# Fitting a minibinder to a Gemmatimonadota four-helix bundle

How can a small protein grip a surface that mixes charged arginines, tyrosine rings, greasy leucines and exposed backbone? That is the problem posed by this site on a four-helix bundle protein from Gemmatimonadota.

Target sequence: MGLRCLPMSSGLRDLRVWQEAVALAADVVRAVRPSIRRETKVVSDAIMTTALSVASHIADGFARPSAAEQRESYLAAKRALLRLESEMAVARQAELFPAGSFGDITARGGQVSRLLTGYLVYLDRQITERDGAGPSPTPSTPPNVTTRDSARVPA

Starting binder: MTLEEFVEAAAPLPPMHGFALGITFQEENPGISLEEVRDAIRDYNPDVYDVLDGFIKYEEAEQ

Predicted structure:
């Protein structure tokens, strides 16, 4: 897409990783809500909050203007996803919810994680290409680029 | 969707959208490897190819 972007009807709503993170959070709410009671409330609230934060970090990253800033937000989303897995593991060991409650959620979390990883790969390439496409070498630039501090000027 | 339909859909897409479509396609078609998905898009959207290739290599390094 580059800077010649197609007209975007919603932008964020077209972002697949966001769509999947929203679906993940919805799955979590659906799995947890029927079993909210005194004994489960602390863990239920933590799990739902963390699931929401995955989608929130992705939305924040989408709004950021640079690849580096987007990368930081997507890393935060990955950390939230790992935290969600940890909280669900606690719930499973404590038997707070019916057996199998989180089965489909685990699969979707894996999909969100894979999409986040790919987006981080893409953003790392964008950052590397900007650094690699720094100041353009002048016609007098010697063949030994390391002697010039390895910087490159964008064309 | 078939692999050919994936290629047609992903060819005009931005790299992140094409990558995401490739992941979704592969998950819905587990008999097709992600390497095959990557290779199929190569001539039609090299940026999507590059992201898929980097992702595959990242996953291999994690194992």
């Amino acid at each position: 897409m580059g800077l010649r972007c197609l007209p975007m009807s919603s932008g964020l709503r077209d972002l697949r990783v966001w769509q999947e993170a929203v679906a993940l959070a919805a799955d979590v709410v659906r799995a947890v809500r029927p079993s909210i009671r005194r004994e489960t409330k602390v863990v239920s609230d933590a799990i739902m909050t963390t699931a929401l934060s995955v989608a929130s970090h992705i939305a924040d990253g989408f709004a950021r203007p640079s690849a580096a800033e987007q990368r930081e937000s997507y890393l935060a989303a990955k950390r939230a996803l790992l935290r969600l897995e940890s909280e669900m593991a606690v719930a499973r060991q404590a038997e707070l919810f019916p057996a199998g409650s989180f089965g489909d959620i685990t699969a979707r979390g894996g999909q969100v994680s894979r999409l986040l990883t790919g987006y981080l790969v893409y953003l790392d390439r964008q950052i590397t290409e900007r650094d690699g496409a720094g100041p353009s070498p002048t016609p007098s630039t010697p063949p030994n680029v390391t002697t010039r501090d390895s910087a490159r000027v964008p064309a | 969707m078939t692999l050919e339909e994936f290629v047609e859909a992903a060819a005009p897409l931005p790299p992140m959208h094409g990558f995401a479509l490739g992941i979704t396609f592969q998950e819905e078609n587990p008999g097709i490897s992600l390497e095959e998905v990557r290779d199929a898009i190569r001539d039609y959207n090299p940026d999507v190819y590059d992201v898929l290739d980097g992702f595959i290599k990242y996953e291999e390094a994690e194992q």

The 63-residue binder faces the target with helix 2 (including positions 15 to 27) and helix 4 (including 47 to 59). All structures, and all verdicts on whether a change helps binding, come from computation rather than measurement. Each candidate is built on and compared with the reference, the best design so far. Changes are always in the binder and carry forward only where stated.

## Candidate 1

Q: Binder Gly54 only grazes target Val121. Would predicted binding be better or worse after changing glycine 54 to tyrosine?

A: Worse, apparently. No reliable bound arrangement emerges, so the cause is uncertain. A large ring may not fit where there was no side chain.

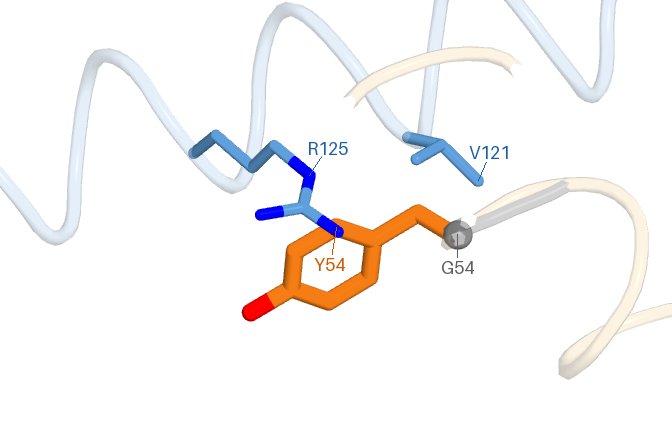
Glycine 54 to tyrosine, overlaid on the earlier pose near Val121 and Arg125, with the old residue gray, the new orange and target residues blue. Each close-up shows one of several predicted models, with close polar atoms joined by dashes; only those that persist from model to model count as bonds in the text.

## Candidate 2

Q: Binder Met16 rests on target Tyr119 and Tyr122, while Glu27 hydrogen-bonds to target Gln111 and forms a salt bridge with Arg114. If methionine 16 to glutamine and glutamate 27 to methionine were the only differences from the reference, would predicted binding remain the same?

A: No, it would decrease. The complex cannot be modelled confidently. A polar amide may suit the tyrosine rings poorly, but either change could be responsible.

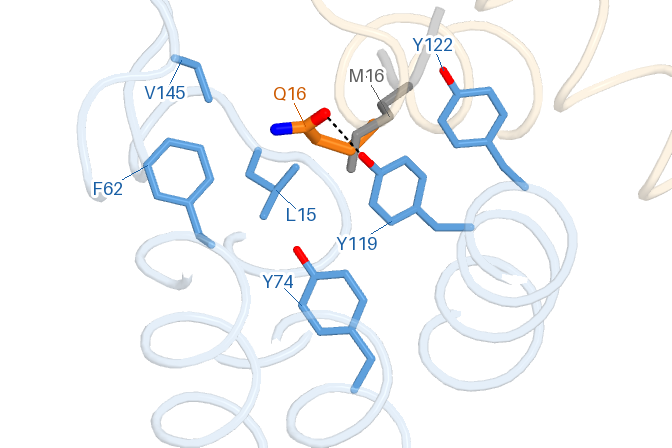
Methionine 16 to glutamine, with target Tyr74, Tyr119 and Tyr122.

## Candidate 3

Q: Binder Glu27 contacts target Gln111 and Arg114, and Phe55 lies against Arg114 and Thr117. With glutamate 27 to tyrosine and phenylalanine 55 to glycine, is the variant predicted to bind worse?

A: Yes, worse, and its placement is uncertain. Glycine removes a packing side chain and tends to loosen helices, though its effect is not separated from the tyrosine's.

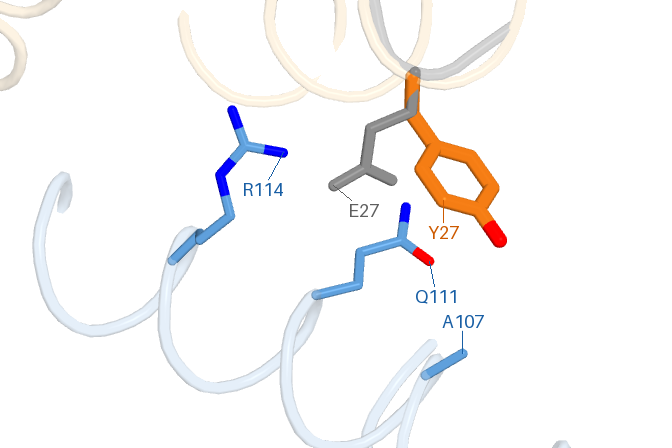
Glutamate 27 to tyrosine, overlaid on the earlier pose beside target Gln111 and Arg114.

## Candidate 4

Q: Binder Tyr58 leans on target Thr117, and Glu59 forms a salt bridge with Arg114. Would tyrosine 58 to phenylalanine plus glutamate 59 to aspartate be a step backward?

A: Yes, predicted binding worsens. Without a trustworthy pose, the cost cannot be traced to either the missing hydroxyl or the shorter acid.

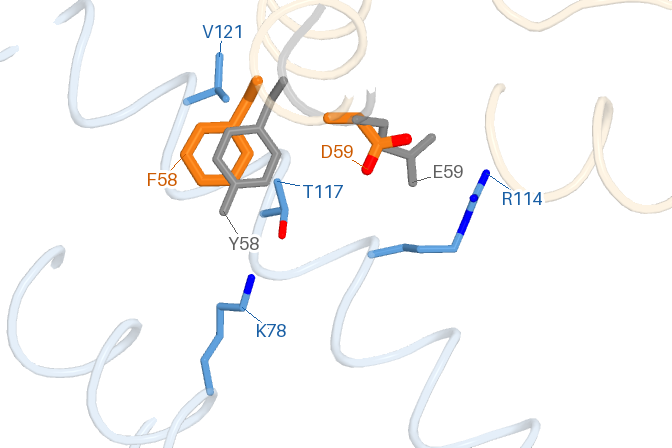
Tyrosine 58 to phenylalanine and glutamate 59 to aspartate, with target Arg114, Thr117 and Val121.

## Candidate 5

Q: Binder Glu27 hydrogen-bonds to target Gln111 and pairs with Arg114. Is the glutamate 27 to glutamine variant predicted to bind worse than the reference?

A: No, they're comparable. Gln27 keeps the Gln111 bond but gives up the salt bridge. The binder shifts, and its Thr24 loses a hydrogen bond to target Arg16. The charge at 27 seems dispensable.

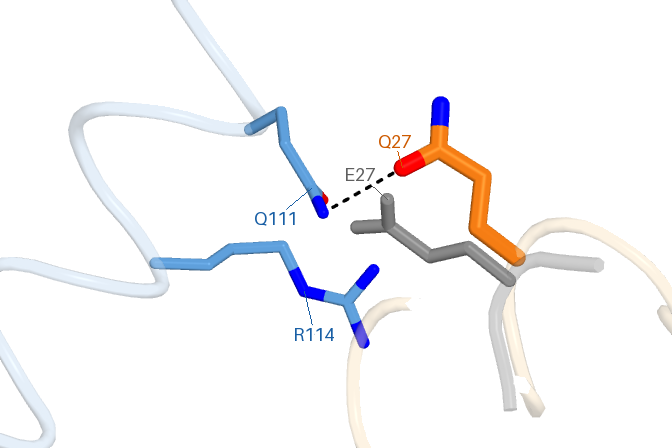
Glutamate 27 to glutamine, with target Gln111 and Arg114.

## Candidate 6

Q: Binder Phe19 covers target Leu115, Gly118 and Tyr119, and Glu27 meets Gln111 and Arg114. Would predicted binding be better or worse after phenylalanine 19 to leucine and glutamate 27 to proline?

A: Neither, it should be similar. Leu19 retains only Gly118, and Pro27 just brushes Arg114. New packing may compensate: binder Ile23 reaches Arg114, and Thr24 reaches Gln111 and Leu115.

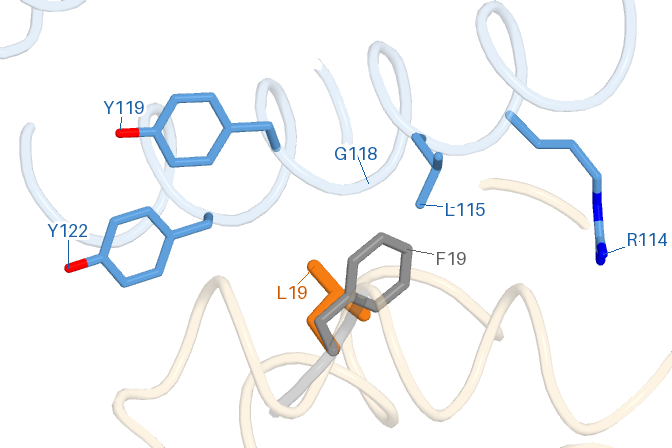
Phenylalanine 19 to leucine, with target Leu115, Gly118 and Tyr119.

## Candidate 7

Q: Binder Phe19 and Glu27 still hold those contacts. If phenylalanine 19 to methionine and glutamate 27 to glutamine were the only differences, would predicted binding remain the same?

A: Yes, about the same. In a shifted pose, Met19 touches target Gly118 and Tyr119, and Gln27 rests on Gln111. Binder Ile23 and Gln26 pick up Arg114, and Phe55 picks up Gly118. Position 19 appears to tolerate other nonpolar shapes.

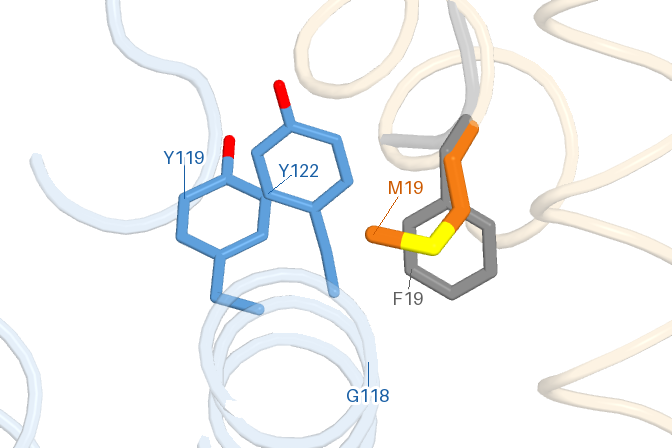
Phenylalanine 19 to methionine, with the old binder overlaid on the new pose beside target Gly118, Tyr119 and Tyr122.

## Candidate 8

Q: Binder Ala20 touches target Arg16, and Asp50 lies against Arg125. With alanine 20 to glutamate and aspartate 50 to glycine, is the variant predicted to bind worse?

A: No, far better, and it becomes the reference. Glu20 packs against target Leu15, Arg16 and Tyr119, hydrogen-bonding to Tyr119 and the backbone of Arg16 and Val17. Gly50 hardly reaches Arg125. As the binder shifts, its Pro14 meets target Ser10, its His17 meets Leu15 and bonds to the Gly11 backbone, and its Glu27 loses the Arg114 salt bridge.

Backbone NH groups at the start of a helix suit a carboxylate, which plausibly explains the gain, although neither change is tested alone.

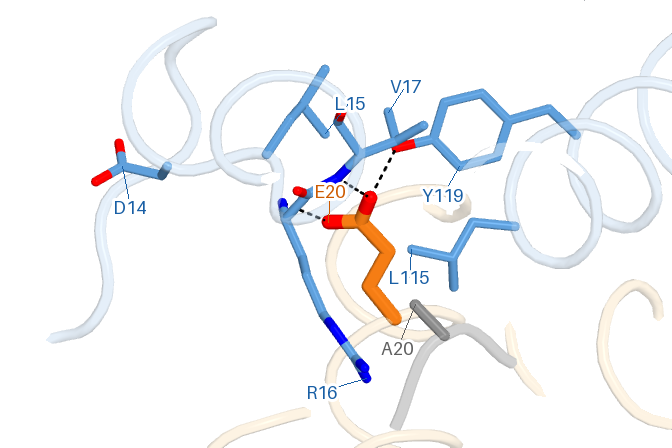
Alanine 20 to glutamate, with target Leu15, Arg16, Val17 and Tyr119.

## Candidate 9

Q: Binder Phe55 now sits on target Arg114, Thr117 and Gly118. Would phenylalanine 55 to leucine be a step backward?

A: No, a predicted step forward, giving a new reference. Leu55 keeps Arg114 and Thr117. Binder Val51 gains Gly118 and Asp47 gains Tyr122, while Tyr58 loses Val121. A smaller nonpolar side chain may let helix 4 settle more comfortably.

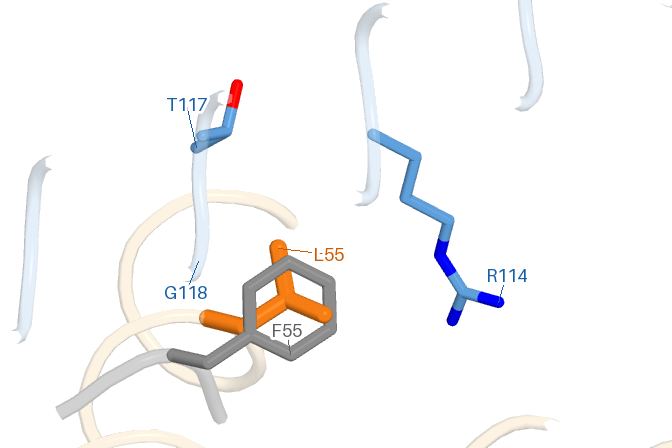
Phenylalanine 55 to leucine, with target Arg114, Thr117 and Gly118.

## Candidate 10

Q: Binder Met16 contacts target Tyr119 and Tyr122, and Val51 contacts Gly118 and Tyr122. Is the variant with methionine 16 to phenylalanine and valine 51 to isoleucine predicted to bind worse than the reference?

A: No, it's better, and both changes carry forward. Phe16 keeps both tyrosines and adds Leu123, while Ile51 keeps valine's partners. Together they probably fill the nonpolar space around Tyr122 more fully.

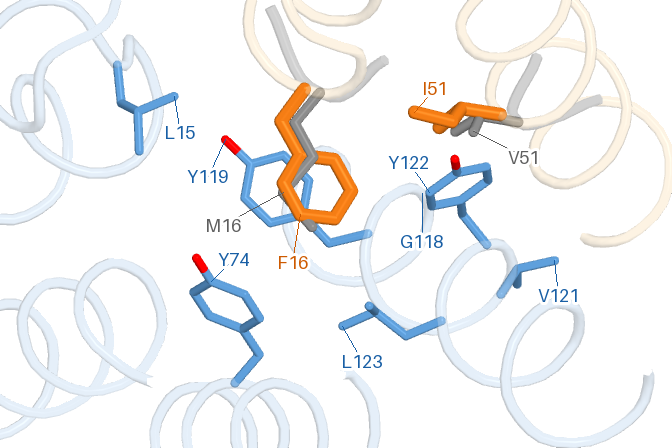
Methionine 16 to phenylalanine and valine 51 to isoleucine, with target Gly118, Tyr119, Tyr122 and Leu123.

## Candidate 11

Q: Binder Glu27 now forms a salt bridge with target Arg16. Would predicted binding be better or worse after glutamate 27 to glutamine?

A: Neither, it should be similar. Gln27 hydrogen-bonds to Arg16 and Gln111, which apparently makes up for the lost charge pair.

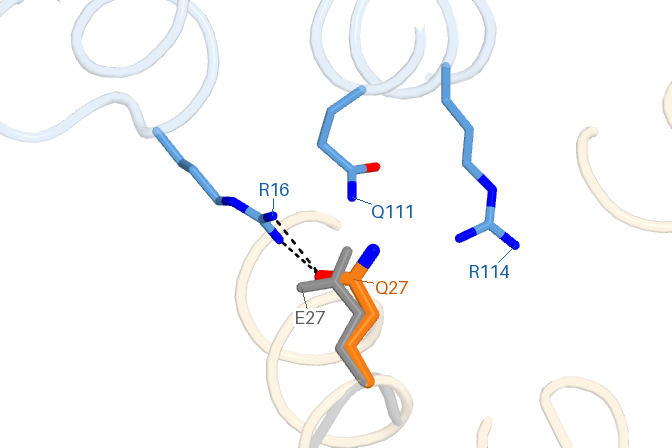
Glutamate 27 to glutamine, with the old binder overlaid on the new pose beside target Arg16, Gln111 and Arg114.

## Candidate 12

Q: Binder Phe19 covers target Leu115, Gly118 and Tyr119, and Glu27 pairs with Arg16. If phenylalanine 19 to tyrosine and glutamate 27 to asparagine were the only differences, would predicted binding remain the same?

A: No, it would decrease. Tyr19 keeps the packing and hydrogen-bonds to the backbone of Arg114 and Leu115, while Asn27 loses Arg16 and only skims Arg114. Burying a hydroxyl may cost more than those bonds repay, though the asparagine could also contribute.

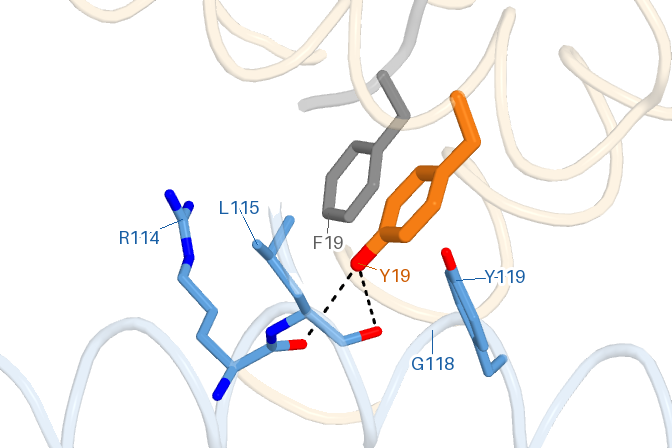
Phenylalanine 19 to tyrosine, with target Arg114, Leu115, Gly118 and Tyr119.

## Candidate 13

Q: Binder His17 bonds to the target's Gly11 backbone and touches Asp14 and Leu15. Glu20 bonds to Tyr119 and the backbone of Arg16 and Val17. With histidine 17 to glutamate and glutamate 20 to glutamine, is the variant predicted to bind worse?

A: Yes, far worse. The binder shifts, Glu17 finds no stable partner, and binder Asp47 leaves Tyr122. Gln20 still bonds to Tyr119 and the Arg16 backbone, but trades Val17 for Asp14 and loses Leu15. Repulsion between Glu17 and Asp14, or the missing charge at 20, could be responsible.

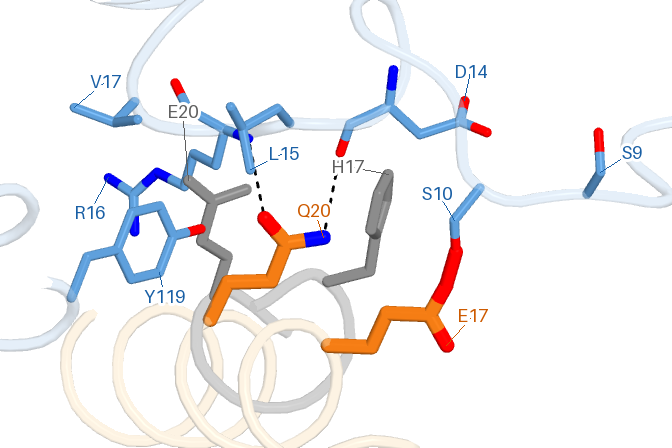
Histidine 17 to glutamate and glutamate 20 to glutamine, with target Asp14, Arg16, Val17 and Tyr119.

## Candidate 14

Q: Binder Phe16 nestles against target Tyr119, Tyr122 and Leu123, and Glu20 bonds to Arg16, Val17 and Tyr119. Would phenylalanine 16 to tyrosine plus glutamate 20 to asparagine be a step backward?

A: Yes, predicted binding worsens greatly. Tyr16 bonds to target Gln70 and packs on Tyr74 and Tyr119, abandoning Tyr122 and Leu123. Binder Pro15 also loses Tyr122, while His17 gains Phe62. Asn20 keeps the hydrogen bonds but packs only on Arg16. Lost packing, lost charge or both may explain the drop.

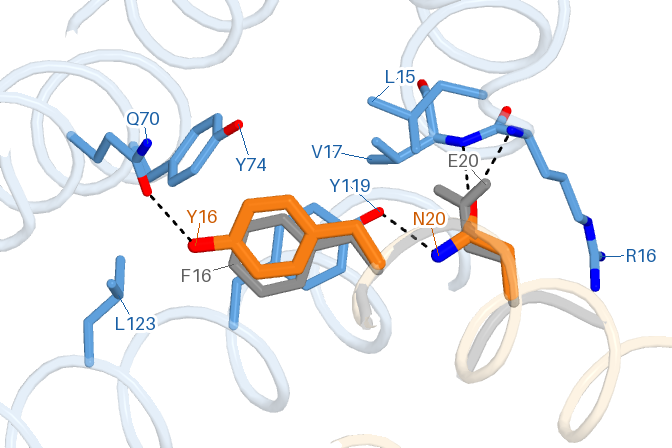
Phenylalanine 16 to tyrosine and glutamate 20 to asparagine, with the old binder overlaid on the new pose near target Arg16, Gln70, Tyr74 and Tyr119.

## Candidate 15

Q: Binder Phe19 covers target Leu115, Gly118 and Tyr119, and the Gly50 backbone hydrogen-bonds to Arg125. Is the variant with phenylalanine 19 to glutamate and glycine 50 to aspartate predicted to bind worse than the reference?

A: Yes, far worse. Glu19 loses Leu115, while Asp50 keeps the backbone bond and adds Tyr122. Binder Phe16 gains Tyr74, and Glu20 gains Leu115. Burying a charge at 19 is a likely penalty, but the aspartate may share the blame.

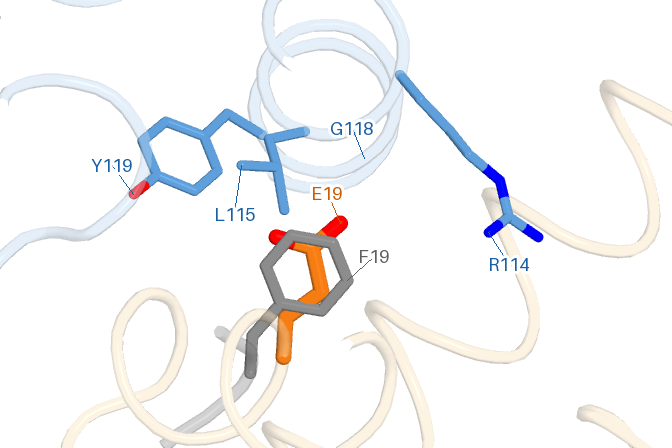
Phenylalanine 19 to glutamate, with target Leu115, Gly118 and Tyr119.

## Candidate 16

Q: Binder His17 bonds to the target's Gly11 backbone, and Glu20 to Arg16, Val17 and Tyr119. Would predicted binding be better or worse after histidine 17 to phenylalanine and glutamate 20 to phenylalanine?

A: Much worse, apparently. Phe17 packs on target Ser10, Asp14, Leu15 and Phe62, and Phe20 on Leu15, Arg16, Val17 and Leu115, but the hydrogen bonds vanish. Binder Phe16 trades Tyr122 and Leu123 for Leu15 and Tyr74, and Phe19 loses Tyr119. The rings probably leave the target's backbone without polar partners.

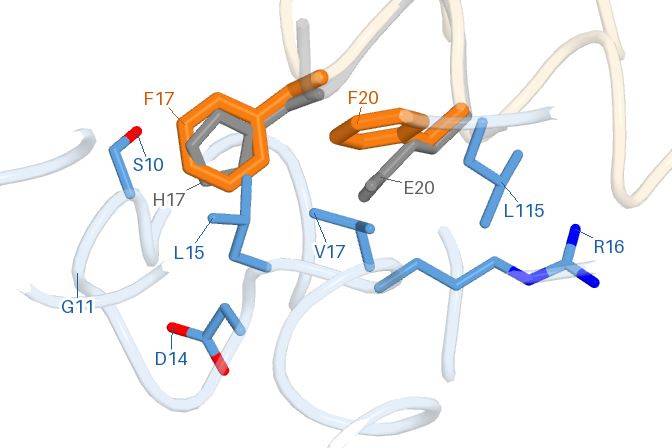
Histidine 17 and glutamate 20 each to phenylalanine, with target Gly11, Leu15, Arg16 and Val17.

## What this target wants

Candidate 10 is the best overall, carrying Phe16, Glu20, Gly50, Ile51 and Leu55. Its interface is modelled confidently, and it is predicted to bind far better than the start.

Final binder: MTLEEFVEAAAPLPPFHGFELGITFQEENPGISLEEVRDAIRDYNPDVYGILDGLIKYEEAEQ

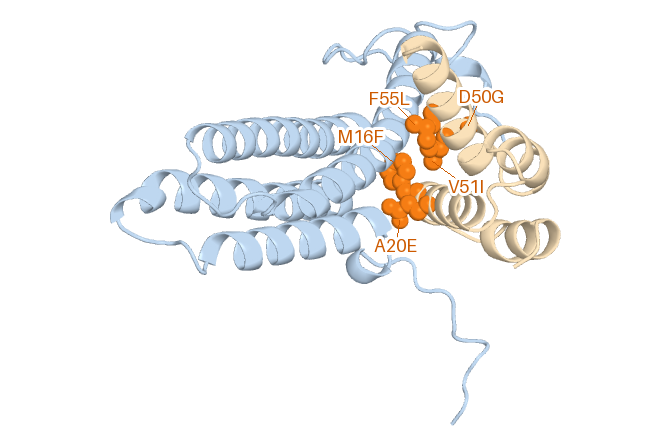
The final complex, with the target pale blue, the binder pale orange and changed side chains as orange spheres.

The predictions favor a polar anchor beside a nonpolar patch. Binder Glu20 and His17 supply the anchor, hydrogen-bonding to the target's backbone at Gly11, Arg16 and Val17. Binder Phe16, Phe19 and Ile51 cover the patch spanning target Leu115 to Leu123, and leucine is preferred over phenylalanine at 55. Position 27 accepts glutamate or glutamine, while Gly50, Tyr58 and Glu59 are reasonable to keep.

The predictions disfavor tyrosine at 54. With less certainty, because these changes come in pairs, they also disfavor polar groups at 16 or 19, glycine at 55, and replacing Glu20 with an amide or a ring.